The target was a DUF952 domain-containing protein from Pseudomonadota.

Target sequence: MTDETAYKILTAPQFAALQAGRFEGAPVDVADGYIHLSTAAQLDETLAKHFAGQDGLVIAAVPLAPLGEALRWEVSRGGALFPHFYGRLEMRHVSASTALSRDAQGRALLP

Starting minibinder sequence: MLSRREYARILRRNFSRAERRELIRRALRRVGYRRQGLAWYDAFVRAFRQIWLREYLRKLRRRRGYFFFH

Predicted structure:
């Protein structure tokens, strides 16, 4: 058992949907059938590859233990394991959230 | 009804990664820029589900062949 926390990157419309209890996933989540999450170590690469130049992003912390059997670690591109949540992400799963900001080295500050 | 795992399995079994990304692009084009915020998000989800289901049924018909129309 680990106390690991993963992170969801959300645009403003997506975060609004999450707060309203209507979030069904980012477009890629809806198309793949599960919620894509990133570990702390994976977060900066995910931001650089898929969110470059986007403002107004929110980083939501999602502790993994409460996800139970709906959490699966699956191989993705590049051969690394990524945490995938086969459920509906709701605010009760989010332990903290913050607007994306970066330290002096350009790394995302975690909530 | 269809669980998240069953839905994901159907998507992966019937649509390549590239095809799933194209379905996203089609849904984005259908929704356009007239809606914003939560309304835009809701419209996108609805559009994607309609497009996905249509394409899935089309794939099923091709696998079963012409016999269903006789």
């Amino acid at each position: 058992m680990t106390d690991e926390t993963a992170y969801k990157i959300l645009t403003a419309p997506q975060f609004a949907a999450l707060q309203a209890g209507r979030f069904e996933g980012a477009p890629v989540d809806v198309a793949d059938g599960y919620i894509h999450l990133s570990t702390a170590a994976q977060l900066d690469e995910t931001l650089a590859k898929h969110f470059a130049g986007q403002d107004g992003l929110v980083i939501a912390a999602v502790p993994l233990a409460p996800l139970g059997e709906a959490l699966r670690w699956e191989v993705s591109r590049g051969g690394a394991l990524f945490p995938h949540f086969y459920g509906r992400l709701e605010m009760r799963h989010v332990s903290a959230s913050t607007a994306l900001s970066r330290d002096a080295q350009g790394r995302a500050l975690l909530p | 009804m269809l669980s998240r795992r069953e839905y994901a399995r159907i998507l992966r079994r019937n649509f390549s990664r590239a095809e799933r990304r194209e379905l996203i692009r089609r849904a984005l084009r259908r929704v356009g820029y007239r809606r914003q915020g939560l309304a835009w998000y809701d419209a996108f989800v609805r559009a994607f589900r309609q497009i996905w289901l249509r394409e899935y049924l089309r794939k099923l018909r091709r696998r079963r062949g012409y016999f269903f129309f006789h």

All structures and outcomes here were predicted, not measured, and real binding may differ.

## Mutant 1

The binder replacement Ile24→Arg changed a helix 2 residue that lay against target Pro27, Val28 and Ala31. Predicted affinity fell sharply relative to the starting design. The mutant could not be placed reliably, probably because a long, charged side chain suited this nonpolar patch poorly.

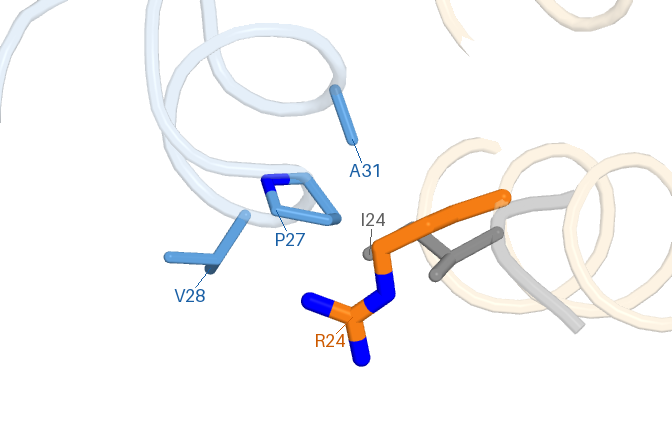
Binder Ile24→Arg, with the old side chain gray, the new one orange, and target Pro27, Val28 and Ala31 blue. In every panel, a dashed line is a polar contact in that particular model; the discussion ignores those that don't recur across predictions.

## Mutant 2

The binder received Arg4→Met, Leu11→Ile, Arg20→Glu and Val45→Arg. Arg4 and Arg20 had formed salt bridges with target Glu24 and Asp32, respectively, while binder Val45 touched the former and Leu11 the latter. The replacements left the modelled hold much looser, with no dependable binding position. Charge repulsion at target Asp32 may have contributed.

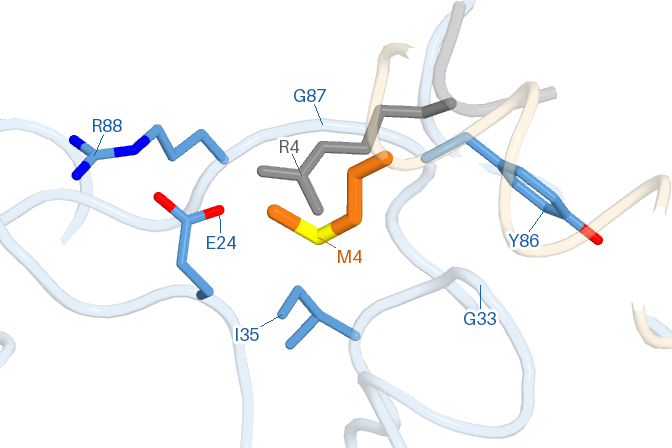
Binder Arg4→Met, overlaid on the earlier pose, with target Glu24, Gly33, Ile35, Tyr86, Gly87 and Arg88.

## Mutant 3

Arg4→Gln, Tyr7→Phe, Ala8→Gly and Arg12→Val altered binder helix 1. In that order, the old residues had paired with target Glu24, hydrogen-bonded to the Val30 backbone, rested on Gly33 and Tyr86, and hydrogen-bonded to Tyr86. Against the starting design, predicted binding was far weaker. No trustworthy complex emerged, perhaps because polar partners were removed and glycine loosened the helix.

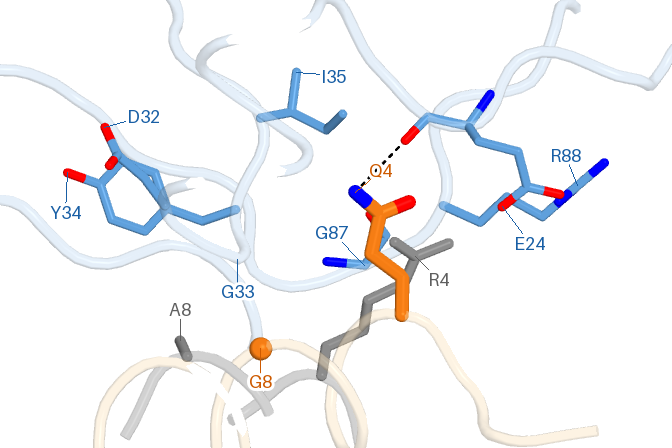
Binder Arg4→Gln and Ala8→Gly with target Glu24, Asp32, Gly33, Tyr34, Ile35, Gly87 and Arg88.

## Mutant 4

Binder helix 3 took Leu38→Glu and Trp52→Ala. The leucine had touched target Ala17 and Arg22, whereas the tryptophan had no consistent target partner. This mutant was expected to bind much less strongly, and its placement was uncertain. Losing tryptophan might have destabilized the binder's own fold, but the replacements were not separated here.

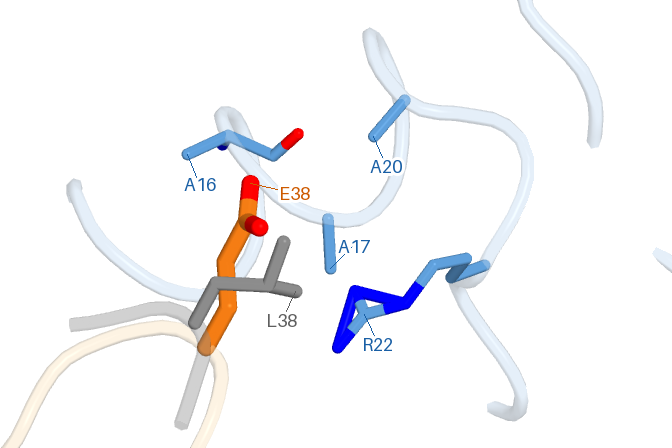
Binder Leu38→Glu with target Ala16, Ala17, Ala20 and Arg22.

## Mutant 5

Binder Arg4→Lys accompanied Tyr41→Gly. The arginine had paired with target Glu24, and the tyrosine had lain against target Gln14, Ala17, Phe23 and Gly25, hydrogen-bonding to the Glu24 and Gly25 backbone. Relative to the start, this made a far poorer predicted binder.

The binder shifted, its Lys4 touched only target Tyr86, and its Gly41 made no lasting contact. Binder Arg49 also lost its salt bridge. Removing the well-seated ring was a plausible cause.

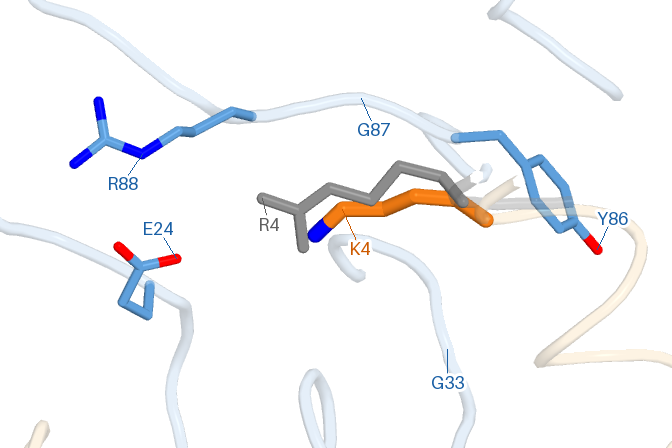
Binder Arg4→Lys with target Glu24, Gly33, Tyr86, Gly87 and Arg88.

## Mutant 6

Arg17→His in binder helix 2 came with Gln36→Arg in a loop. Arg17 had pressed against the similarly charged target Arg77, while the glutamine had no regular target contact. With these replacements, predicted binding improved, and the mutant became the current lead.

Binder His17 only grazed target Arg77, and the loop residue remained unengaged. Reduced repulsion seemed the likeliest explanation, although neither replacement was tested alone.

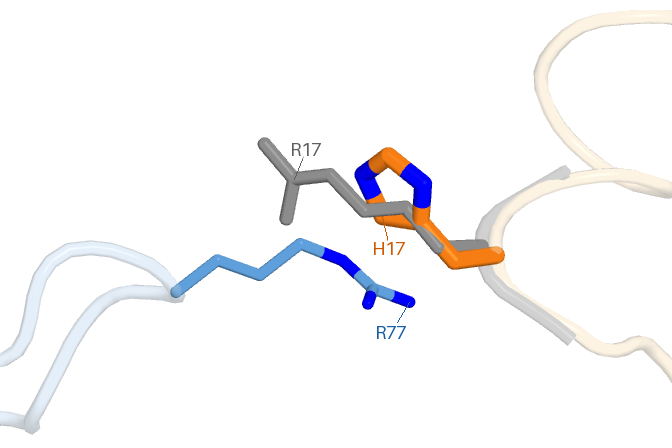
Binder Arg17→His with target Arg77.

## Mutant 7

Binder Arg4→Tyr replaced a residue that paired with target Glu24, touched Tyr86 and Gly87, and sat near the positive Arg88. Predicted affinity stayed about level, so the current lead was kept.

The ring rested on target Tyr86, Gly87 and Arg88, while binder Val45 lost touch with target Glu24. New packing and less repulsion may have offset the lost salt bridge.

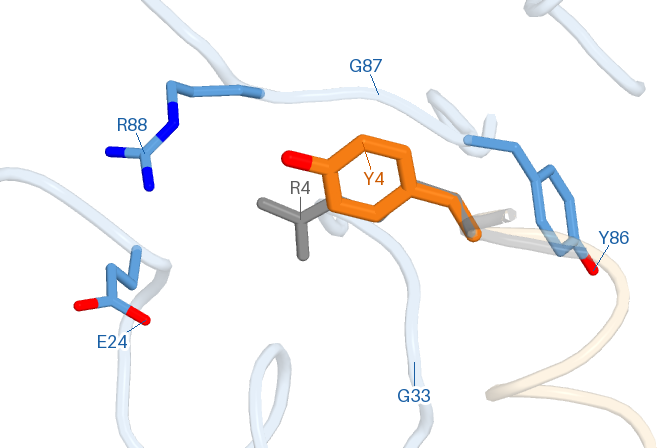
Binder Arg4→Tyr with target Glu24, Gly33, Tyr86, Gly87 and Arg88.

## Mutant 8

The binder took Tyr7→Arg and Ala8→Arg. Both old residues had touched target Gly33, with the tyrosine also hydrogen-bonding to the target's Val30 backbone and the alanine meeting its Tyr86. The modelled grip was much looser than the current lead's.

Arg7 found no stable partner. Arg8 kept alanine's neighbours, but binder Arg4, Arg5 and Leu11 lost packing, suggesting that its bulk displaced helix 1.

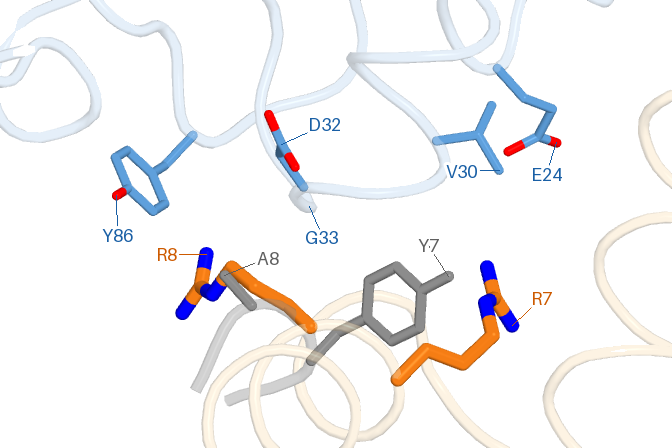
Binder Ala8→Arg and Tyr7→Arg with target Glu24, Val30, Asp32, Gly33 and Tyr86.

## Mutant 9

Arg4→Tyr and Ala8→Arg changed binder residues that had both touched target Tyr86. Versus the current lead, computed binding was far weaker.

Tyr4 and Arg8 hydrogen-bonded to the target backbone at Glu24 and Gly33, respectively, but binder Tyr7 lost its own backbone bond and binder Arg5 left target Tyr86. Since Arg4→Tyr alone had been neutral, crowding at position 8 was the probable cause.

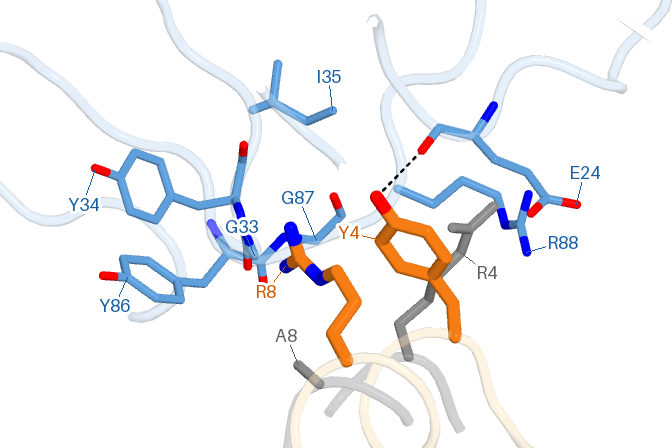
Binder Arg4→Tyr and Ala8→Arg, the old binder overlaid on the new pose, with target Glu24, Gly33, Tyr34, Ile35, Tyr86, Gly87 and Arg88.

## Mutant 10

The binder received Arg4→Tyr, Tyr7→Arg, Asp42→Phe and Arg49→His. Both old arginines had formed salt bridges with target Glu24, the aspartate had paired with target Arg22, and the tyrosine had met target Val30 and Gly33. So altered, the binder was expected to bind more strongly, and it became the current lead.

Target Glu24 now had a salt bridge from binder Arg7 and a hydrogen bond from His49. Binder Tyr4 lay against target Glu24, Gly87 and Arg88, bonding to the Gly87 backbone, and binder Phe42 covered target Ala17 and Arg22. Binder Arg12 gained a hydrogen bond to the target's Gly33 backbone. Together, the replacements apparently added aromatic packing while keeping the target's glutamate paired.

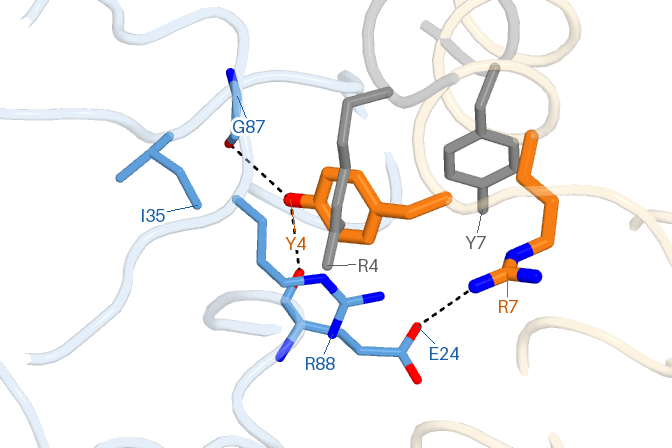
Binder Arg4→Tyr and Tyr7→Arg, the old binder overlaid on the new pose, with target Glu24, Ile35, Gly87 and Arg88.

## Mutant 11

Binder Tyr4→Arg was combined with Leu38→Glu. The tyrosine had contacted target Glu24, Gly87 and Arg88, and the leucine target Ala16 and Ala17. Relative to the current lead, the result was a poorer predicted binder.

Arg4 touched only target Arg88, binder Glu38 merely brushed the surface, and binder His49 lost its hydrogen bond. A weaker network around target Glu24 may have been responsible.

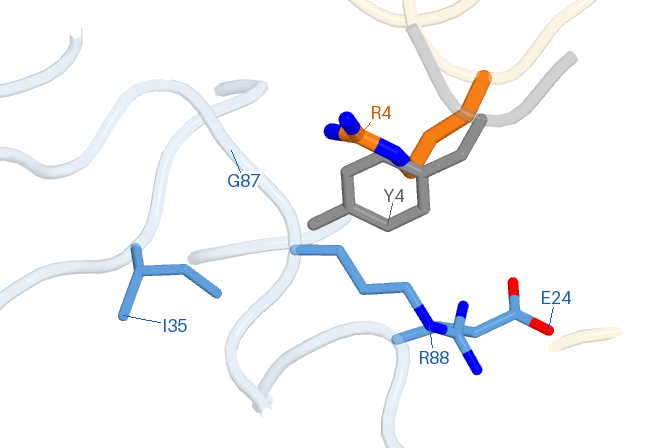
Binder Tyr4→Arg with target Glu24, Ile35, Gly87 and Arg88.

## Mutant 12

Leu38→Glu was made alone, at the binder position touching target Ala16 and Ala17. With it, modelled binding improved, and this mutant became the current lead.

Glu38 settled against target Pro13 and Ala16, and binder Tyr41 gained packing with target Gly25. No new salt bridge explained the gain. The result implicated Tyr4→Arg in mutant 11 and, less surely given the different background, Trp52→Ala in mutant 4.

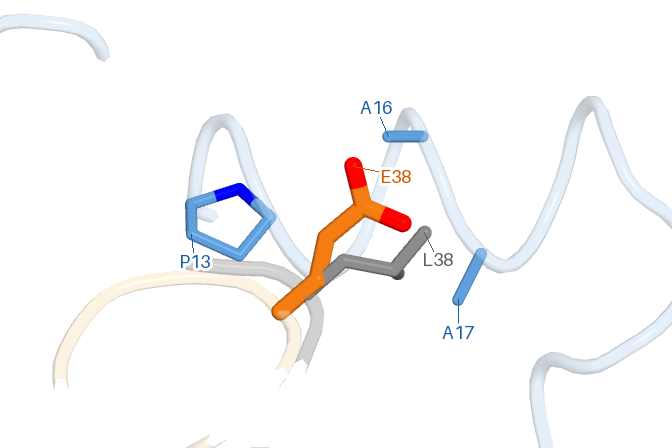
Binder Leu38→Glu with target Pro13, Ala16 and Ala17.

## Mutant 13

Tyr4→Asp and Tyr41→Met replaced binder residues that combined packing with hydrogen bonds to the target backbone, the former at Glu24 and Gly87, the latter at Glu24 and Gly25. Expected affinity dropped steeply, and no reliable arrangement was found. Presumably neither side chain reproduced tyrosine's fit, and aspartate may have repelled target Glu24.

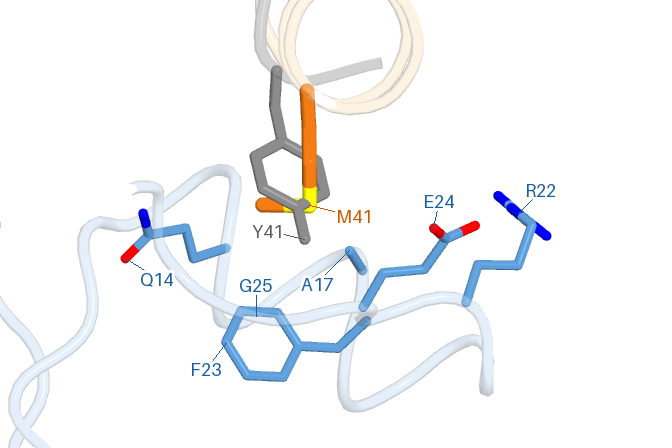
Binder Tyr41→Met with target Gln14, Ala17, Arg22, Phe23, Glu24 and Gly25.

## Mutant 14

Binder Arg21→His changed a helix 2 residue that, in the current lead, touched target Val28 and formed a salt bridge with Asp32. It left the predicted hold looser. Histidine scarcely reached either partner, and was probably too short and too weakly charged to substitute.

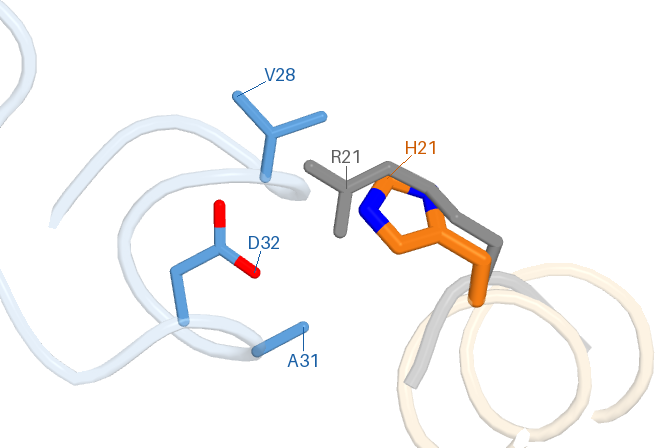
Binder Arg21→His with target Val28, Ala31 and Asp32.

## Mutant 15

His49→Ser, in binder helix 3, replaced a hydrogen-bond partner of target Glu24. Against the current lead, computed binding was much weaker. Serine made no persistent contact, apparently lacking the reach, and binder Arg7 now sat near the similarly charged target Arg88.

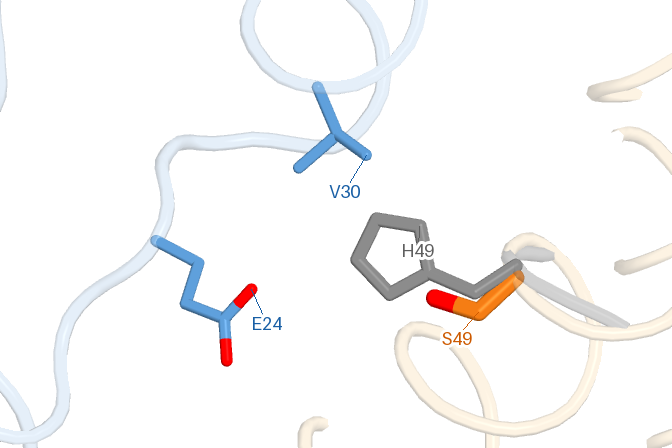
Binder His49→Ser with target Glu24 and Val30.

## Mutant 16

The binder took Arg21→Ser and Glu38→Ile. The arginine had engaged target Val28 and Asp32, and the glutamate target Pro13 and Ala16. The mutant was predicted to bind far less strongly than the current lead.

Ile38 touched target Ala16 and Ala17, but binder Ser21 had no steady partner, and binder Arg12 and Arg20 lost contacts. As in mutant 14, losing the salt bridge likely contributed.

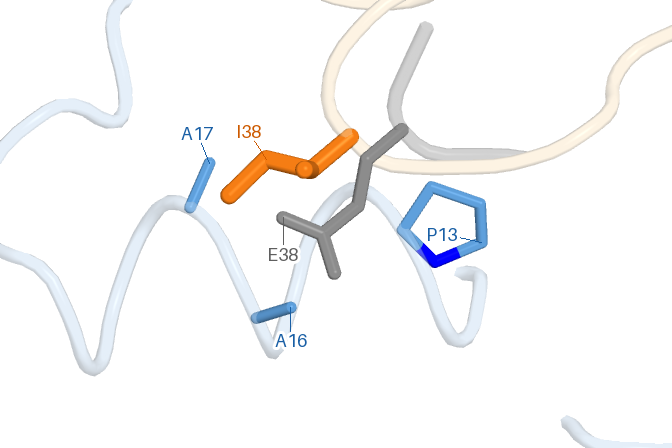
Binder Glu38→Ile with target Pro13, Ala16 and Ala17.

## Mutant 17

Binder Tyr4→Glu came with Phe48→Tyr. The old tyrosine had contacted target Glu24, Gly87 and Arg88, and the phenylalanine target Val30 and Ala31. Relative to the current lead, this made a much poorer predicted binder, with no credible placement. Repulsion from target Glu24, a hydroxyl on a nonpolar patch, or both could have been responsible.

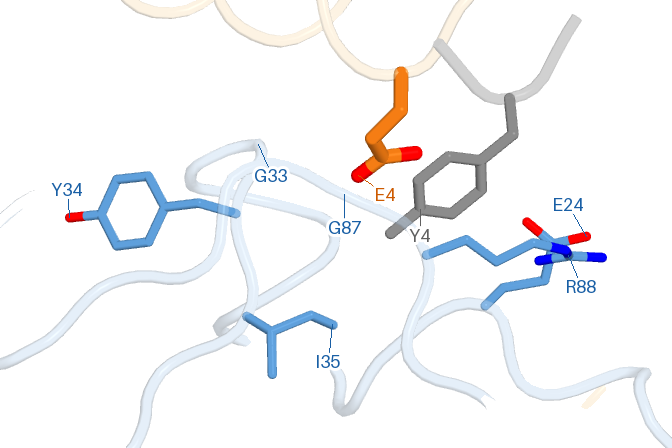
Binder Tyr4→Glu with target Glu24, Gly33, Tyr34, Ile35, Gly87 and Arg88.

## The final design and its interface

Mutant 12 was the best overall, with a confidently modelled interface and far better predicted binding than the start. It carried Arg4→Tyr, Tyr7→Arg, Arg17→His, Gln36→Arg, Leu38→Glu, Asp42→Phe and Arg49→His.

Final binder sequence: MLSYRERARILRRNFSHAERRELIRRALRRVGYRRRGEAWYFAFVRAFHQIWLREYLRKLRRRRGYFFFH

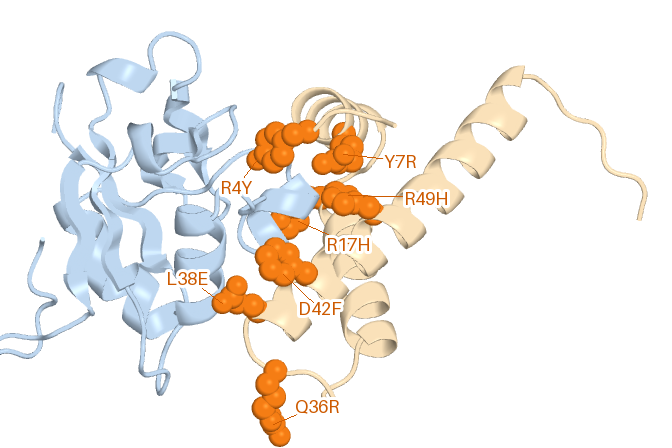
The final complex, with the target pale blue, the binder pale orange and side chains differing from the start as orange spheres.

The predictions favored partners for the target's acidic residues: binder Tyr4, Arg7 and His49 around target Glu24, and long, positive side chains at binder positions 20 and 21 for target Asp32. They also favored nonpolar binder Ile24, Phe44 and Phe48 over the target's Pro27 to Ala31 patch, aromatic binder Tyr41 and Phe42 beside target Ala17, a small residue at binder position 8, and glutamate at 38 in the final background. Several of these preferences rested on combined replacements or contacts alone.

On the binder, the predictions argued against arginine at 8 or 24 and shorter side chains at 21 or 49. Less certainly, they disfavored acids at 4 or 20, removal of Tyr41 or Trp52, and a positive charge facing target Arg77.